Side-chain changes in a nanobody against a DUF4325 domain-containing protein

A lysine projecting from a helix was the most distinctive residue of this site, which also included exposed valines, a tyrosine and a short strand. The target was a DUF4325 domain-containing protein from unclassified Elusimicrobiota, possibly a single domain of it.

Target sequence: MTDNNDTAARISIREVCGDAPLTGTSGIKIHKLIVSHWAASKSVEVDFAKVRPSPTFLHEAIGRLIGQFPKAEIVAKLRLSGLSALDKKTLNGIVVNQYHALVNAEKLKNRPRIIPKLKE

Starting nanobody (VHH) sequence: QVQLQESGGGLVQAGGSLRLSCKASGITEPPDIMTWYRQAPGKERELVALIVGDDKTVTVDSVKGRFTISRDNVQNTVYLEMNNLKPEDTAVYYCNADDIYRGADYWGQGTQVTVSS

Predicted complex (target, then binder):
């Protein structure tokens, strides 16, 4: 926990999505909420308690962030809770696939990978 | 408090091999993502390889086929096996552990690798 002026937002998947299937559309909704809180300078906790996310949901909600934001920023601003062991394993596979895609995209662009300096 | 300690660096001739280790202490569960970065003098720190979970790995193309990342969760240690070393591999190598599930990000102090021609 830093002693910066950061505030934290909590996203309950169950509260936001209700009984809706946790698929691509629901995942995009969660992704947009995460990004909107980050734009308002809030870190985010996403609570997966008592839900059954599909792999597509996990990709759209969380996995896509890896291609859009530096690893250090994601780690500083995102916390996930309530994931089952099986869902964590699924997400780990998605995370690896996203880093594979990122490395391949950097090679195709012929650009060095940049690790940004962290803001205070 | 989590601490990461790199070891295994040193001076090696081109074509040689080194094995870097990064031991994590003060942890209650193995970090989900362990990453090796390197930084040559005057250059930006760059990703070399990462491992997610037990055995899912990514290696950047410049070292693919020469470097292999692995981990031992019993000893809380991640390894970077470096083969066919080249002078351009000369850098300080840093171990990073992060746990997106807990929002934690830890760095080691670095270990120097010097590859002479």
């Amino acid at each position: 926990m830093t002693d910066n002026n950061d505030t934290a937002a909590r996203i309950s998947i169950r509260e936001v999505c209700g009984d809706a299937p946790l698929t691509g559309t629901s995942g995009i909704k969660i992704h947009k909420l995460i990004v909107s809180h980050w734009a308002a300078s809030k870190s985010v906790e996403v609570d997966f308690a008592k839900v059954r996310p599909s792999p597509t949901f996990l990709h759209e909600a969380i996995g896509r962030l890896i291609g859009q934001f530096p690893k250090a920023e994601i780690v500083a601003k995102l916390r996930l809770s309530g994931l089952s062991a099986l869902d964590k394993k699924t997400l780990n596979g998605i995370v690896v696939n996203q880093y594979h895609a990122l490395v391949n995209a950097e090679k195709l662009k012929n650009r060095p990978r940049i690790i940004p300096k962290l803001k205070e | 408090q989590v601490q990461l300690q790199e070891s295994g660096g040193g001076l090696v001739q081109a074509g040689g091999s080194l094995r870097l280790s990064c031991k994590a202490s003060g942890i209650t569960e193995p970090p989900d993502i362990m990453t090796w970065y390197r930084q040559a003098p005057g250059k930006e720190r760059e990703l070399v390889a990462l491992i997610v979970g037990d055995d899912k790995t990514v290696t950047v193309d410049s070292v693919k086929g020469r470097f292999t990342i692995s981990r031992d969760n019993v000893q809380n240690t991640v390894y970077l096996e470096m083969n066919n070393l080249k002078p351009e591999d000369t850098a300080v190598y840093y171990c990073n552990a992060d746990d997106i599930y807990r929002g934690a990000d830890y760095w080691g102090q670095g270990t120097q690798v010097t590859v002479s021609s």

All structures and outcomes were computed, and none was confirmed by experiment. Residues were numbered sequentially along each chain, not by an antibody convention. Each design was made from, and compared with, the best one so far, called the parent sequence.

Design 1. Once Gly103→Tyr was in the binder's CDR3, predicted affinity was lower. The glycine had only grazed target Val75, Leu78 and Arg79, and the variant could not be placed reliably. A bulky ring may have disturbed the loop beside the target strand.

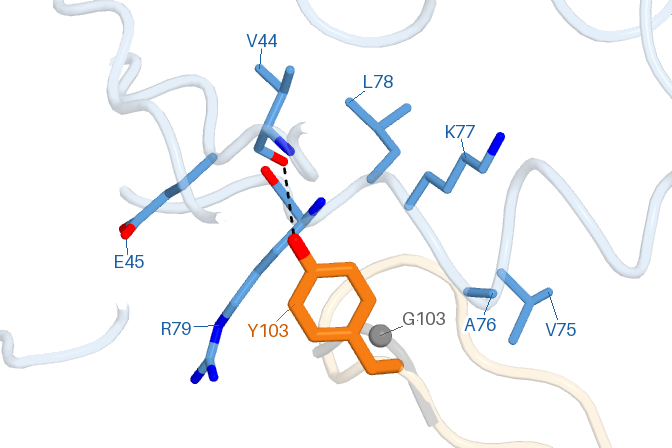
Gly103→Tyr near target Val75, Leu78 and Arg79, with the old residue gray, the new one orange and the target's residues blue. Dashes in these pictures mark polar contacts in a single prediction; only those that persist from model to model count as bonds in the text.

Design 2. The Val58→Glu variant, changed in CDR2, was predicted to bind more weakly than the parent sequence. Valine had rested against target Tyr99, His100 and Val103, whereas glutamate gave no dependable complex. A carboxylate was probably costly to shield from water on this largely nonpolar patch.

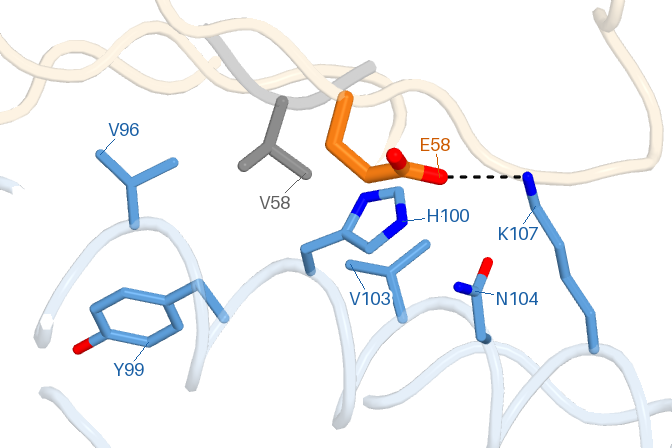
Val58→Glu with target Tyr99, His100, Val103 and Lys107.

Design 3. Versus the parent sequence, Gly53→Lys in CDR2 bound worse in the prediction. Glycine had made marginal contact with target Asn92, and the binding mode became uncertain with lysine. The loop may have needed glycine's small size or backbone freedom.

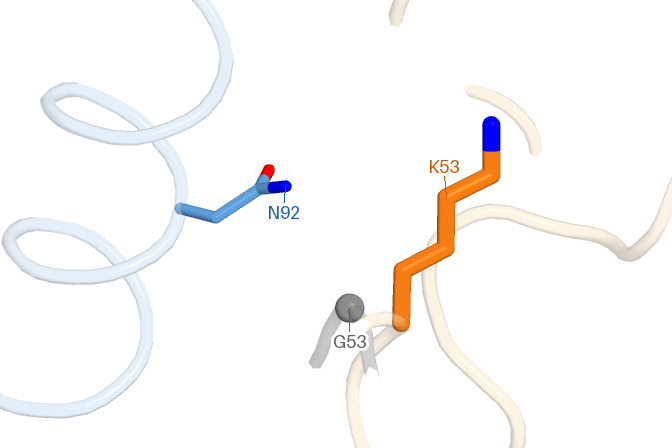
Gly53→Lys beside target Asn92.

Design 4. With Leu50→Asn in CDR2, computed affinity was much lower. Leucine had lain against the ring of target Tyr99, and no credible arrangement emerged without it. Asparagine is similar in size but polar, which suggested that the hydrophobic contact mattered.

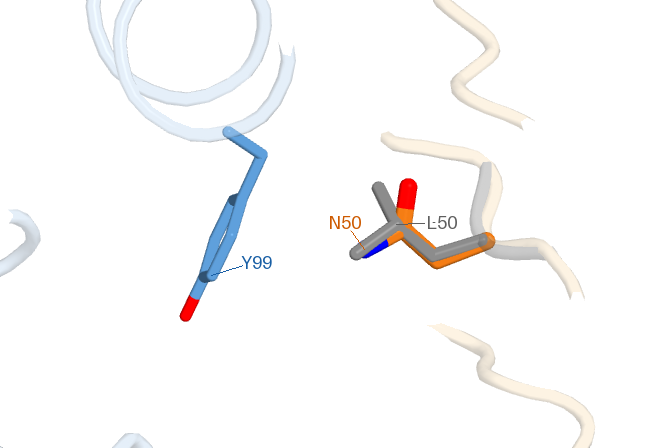
Leu50→Asn laid onto the parent's pose, beside target Tyr99.

Design 5. Modelled binding of the CDR3 variant Ile100→Glu was far weaker than that of the parent sequence. Isoleucine had formed a backbone-to-backbone hydrogen bond with target Leu80, while the variant's position was unresolved. Glutamate has the same backbone groups, so the likelier problem was a charge beside the target's nonpolar residues.

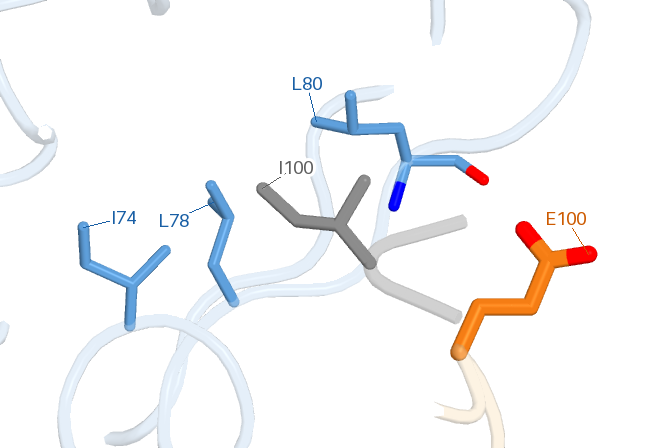
Ile100→Glu superimposed on the parent's pose, with target Ile74, Leu78 and Leu80.

Design 6. Against the parent sequence, Thr57→His in CDR2 was predicted to bind about equally well. Both residues hydrogen-bonded through their backbone to target His100, which plausibly made the side chain unimportant. The change was not carried forward.

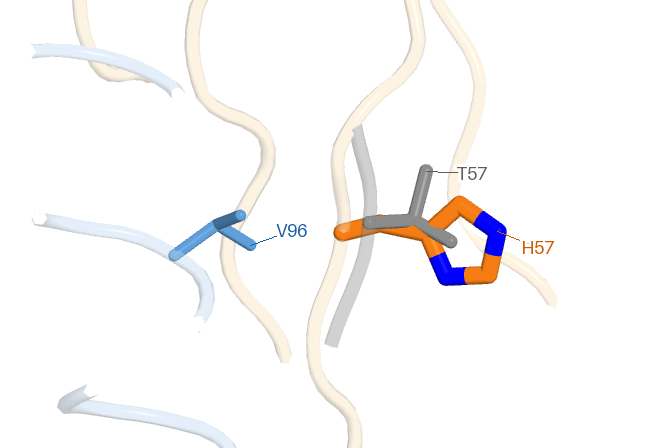
Thr57→His near target Val96.

Design 7. Once Val58→Asn was in the binder, expected affinity fell sharply. Valine's packing with target Tyr99, His100 and Val103 gave way to an uncertain complex. Because asparagine is neutral, charge alone could not account for the losses here, and polarity or shape seemed more relevant.

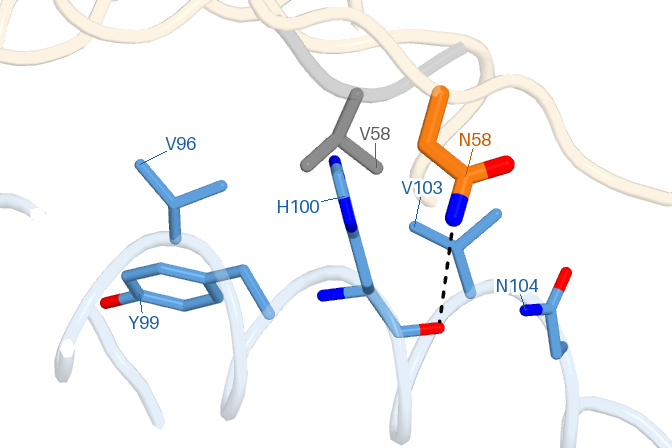
Val58→Asn with target Tyr99, His100, Val103 and Asn104.

Design 8. The Val58→Ile variant had weaker predicted binding than the parent sequence. Isoleucine kept the nonpolar, branched character with which valine had met target Tyr99, His100 and Val103, yet it yielded no trustworthy structure. The contacts did not explain this loss.

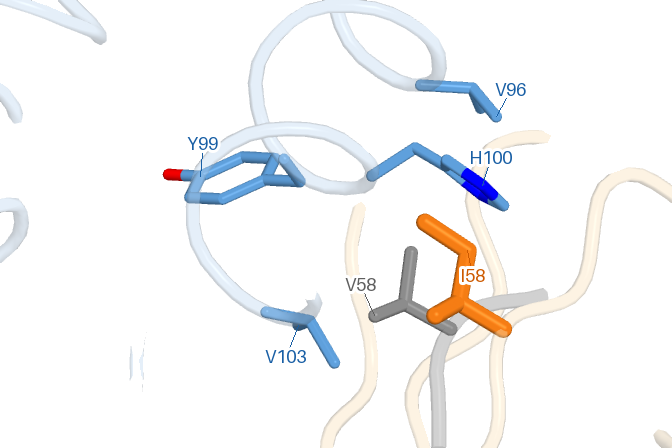
Val58→Ile with target Val96, Tyr99, His100 and Val103.

Design 9. Relative to the parent sequence, Gly53→Ala was computed to bind worse. Glycine had scarcely reached target Asn92, but adding just a methyl group left the binder without a reliable placement. Together with the lysine result, this pointed to tight space or a backbone shape that favored glycine.

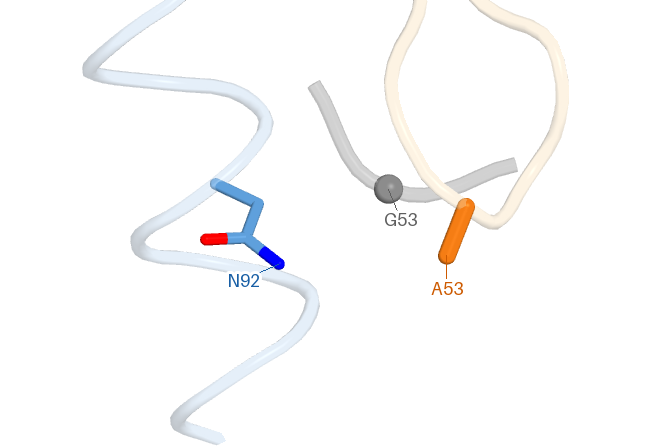
Gly53→Ala beside target Asn92.

Design 10. With Ile100→Ser in the binder, predicted affinity was lower. The model was too uncertain to show whether the backbone bond to target Leu80 survived. Serine cost less than glutamate had, consistent with a position that preferred a nonpolar side chain and tolerated negative charge especially poorly.

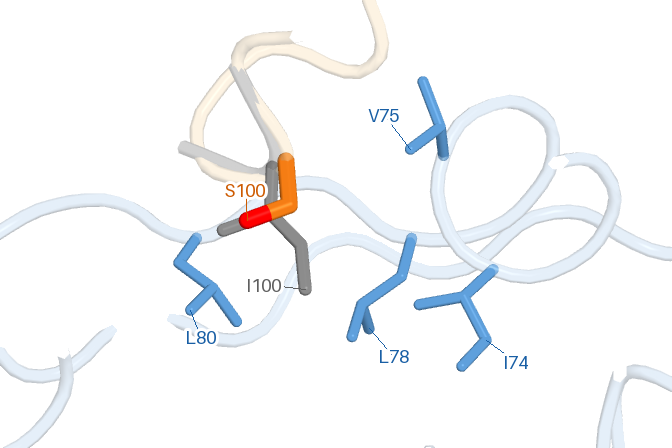
Ile100→Ser with target Ile74, Val75, Leu78 and Leu80.

Design 11. The CDR1 variant Asp32→Asn had stronger predicted binding than the parent sequence. Aspartate had only brushed target Lys88 and Asn92, whereas asparagine formed a hydrogen bond with Asn92. An amide can donate as well as accept hydrogen bonds, which may have suited the target's own amide. This design became the parent sequence.

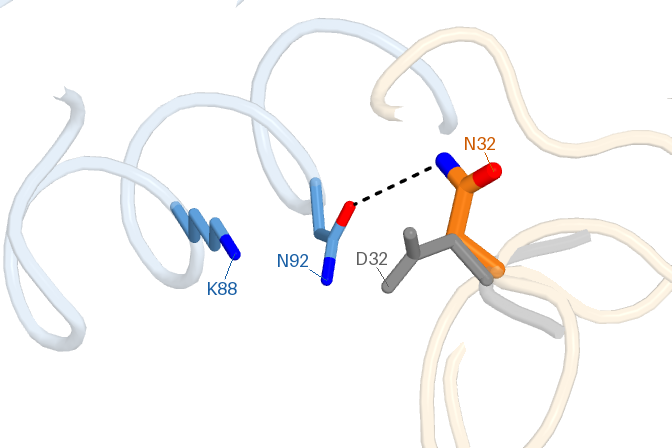
Asp32→Asn with target Lys88 and Asn92.

Design 12. Versus the new parent sequence, Val52→Leu in CDR2 was predicted to bind far worse. Valine had nestled against Asn92, Val95 and Val96 on a target helix, and leucine gave no convincing complex. Both are hydrophobic, so the longer, differently branched side chain probably did not fit.

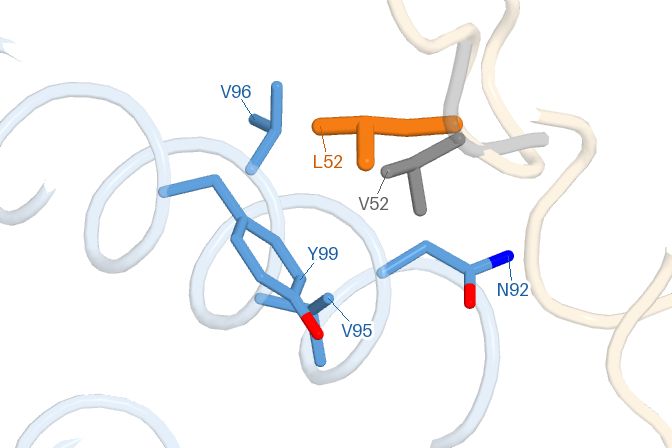
Val52→Leu laid onto the parent's pose, with target Asn92, Val95, Val96 and Tyr99.

Design 13. Once Tyr101→Ser was in CDR3, modelled affinity was much lower. The tyrosine had packed among target Leu80, Leu83, Lys88 and Leu91, and had hydrogen-bonded to Asn92 and the backbone of Lys88. The variant had no well-defined binding mode. Serine kept a hydroxyl but presumably lacked the reach and nonpolar surface of the ring.

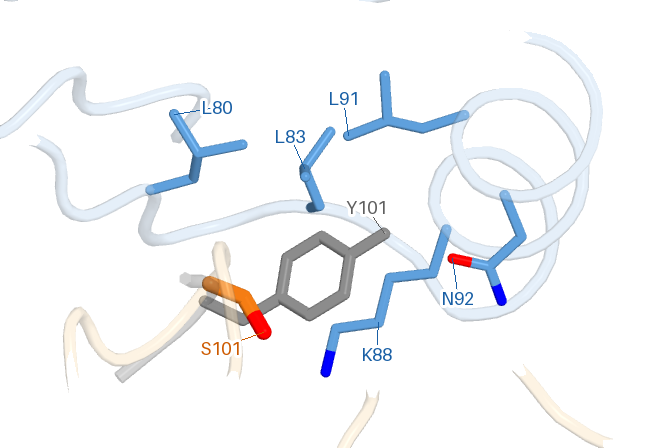
Tyr101→Ser with target Leu80, Leu83, Lys88, Leu91 and Asn92.

Design 14. Computed binding of the CDR3 variant Asp105→Glu was far stronger than that of the parent sequence. Aspartate had lightly touched target Val75, and glutamate lightly touched both Ala72 and Val75. Elsewhere, binder Ile33 gained packing against target Lys71. The longer side chain may have let the interface settle differently, although these modest differences did not explain so large a gain. The change was carried forward.

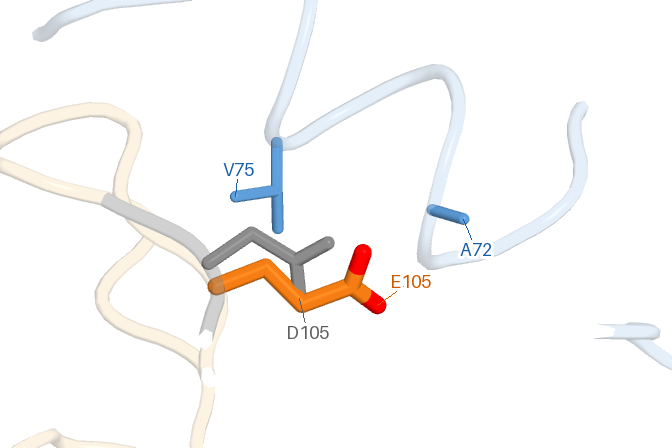
Asp105→Glu with target Ala72 and Val75.

Design 15. Compared with the parent sequence, Asp98→Ser in CDR3 was predicted to bind better. Aspartate had packed against target Lys71 and Val75 and formed a salt bridge with the lysine. Serine still packed against Lys71 and hydrogen-bonded to it, while binder Glu105 took over the salt bridge and pressed against Val75. Binder Ile100 also gained packing with target Leu91. The smaller, neutral residue apparently allowed the glutamate to approach the lysine, and the change was kept.

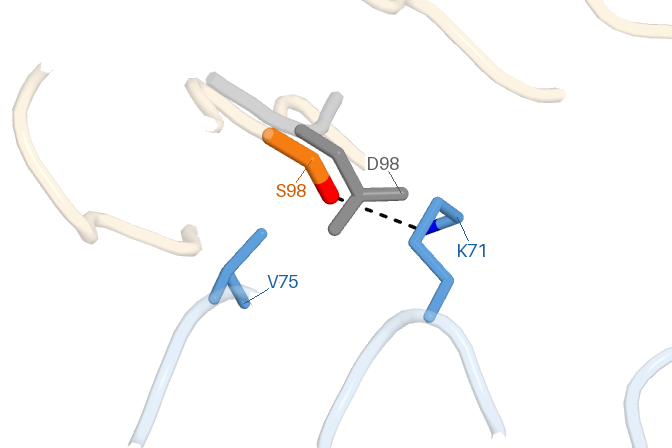
Asp98→Ser with target Lys71 and Val75.

Design 16. With Ala104→Ser in CDR3, expected affinity was essentially unchanged. Either residue merely skimmed target Val75, and the added hydroxyl found no partner on the target. The parent sequence was retained.

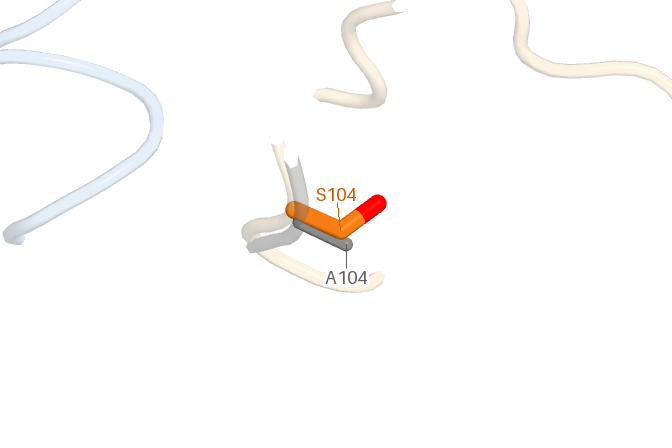
Ala104→Ser, with no target residue close enough to be drawn.

Design 17. The Gly103→Trp variant was modelled as binding far more weakly than the parent sequence. Where glycine had made only glancing contacts, tryptophan lay against target Ser43, Lys77, Leu78 and Arg79 and hydrogen-bonded to the Leu78 backbone. However, binder Ser98 shifted its packing from target Lys71 to Val75, binder Ile100 lost its packing with Leu91, and binder Tyr101 lost a backbone-to-backbone bond with Leu80. The large ring seemed to gain its contacts by displacing more valuable ones.

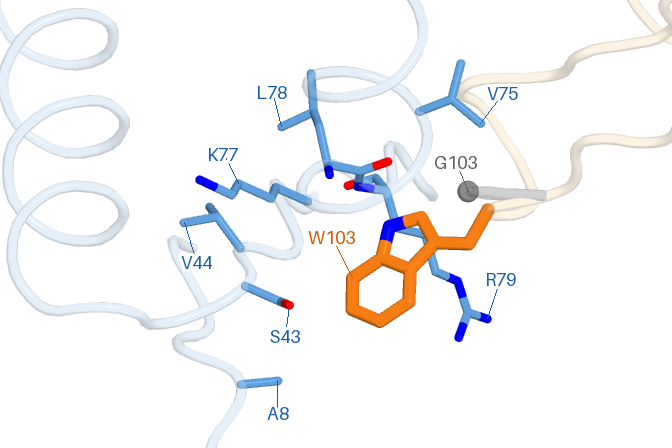
Gly103→Trp with target Ser43, Lys77, Leu78 and Arg79.

Design 18. Versus the current parent sequence, Val58→Ile bound about equally well in the prediction. Isoleucine kept the packing with target Tyr99 and His100 and exchanged Val103 for Val96, while binder Thr57 lost its backbone bond to His100. The same change had been unfavorable in design 8, so its effect appeared to depend on the surrounding sequence. It was not adopted.

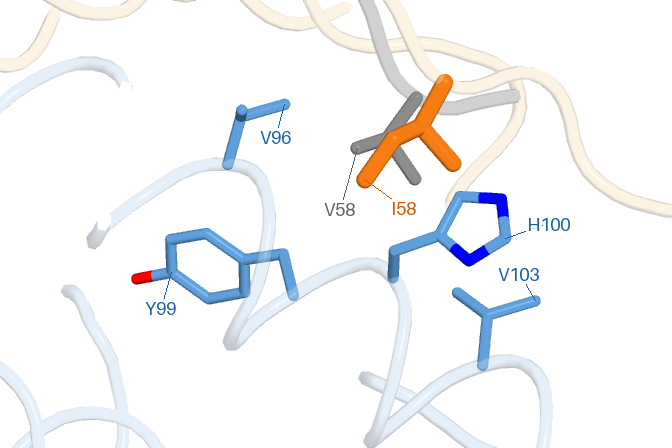
Val58→Ile beside target Val96, Tyr99, His100 and Val103.

The best design overall was design 15, which combined Asp32→Asn, Asp98→Ser and Asp105→Glu. It was predicted to bind far better than the starting nanobody, and its interface was modelled with confidence.

Final sequence: QVQLQESGGGLVQAGGSLRLSCKASGITEPPNIMTWYRQAPGKERELVALIVGDDKTVTVDSVKGRFTISRDNVQNTVYLEMNNLKPEDTAVYYCNASDIYRGAEYWGQGTQVTVSS

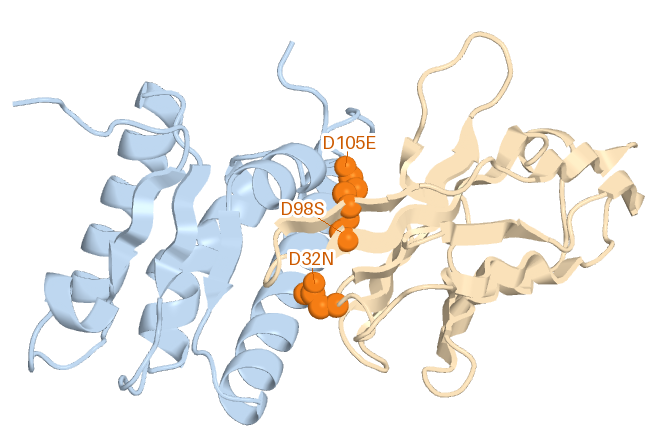
The whole final complex, with the target pale blue, the binder pale orange and the side chains that differ from the start as orange spheres.

The predictions favored a binder that covered the target helix from Asn92 to Val103 with closely fitted nonpolar side chains: Leu50, Val52 and Val58 in CDR2. In CDR3 they favored hydrophobic Ile100 and aromatic Tyr101 against the target's leucines, with a backbone hydrogen bond to the strand at Leu80. Target Lys71 was best met by a salt bridge from binder Glu105 and hydrogen bonds from neutral Tyr37, Asn96 and Ser98, while target Asn92 was best met by an amide at binder position 32. Binder positions 57 and 104 tolerated the changes tried. The predictions disfavored polar replacements at 50, 58 and 100, a longer side chain at 52, loss of the ring at 101, replacement of Gly53, and large aromatic residues in place of Gly103.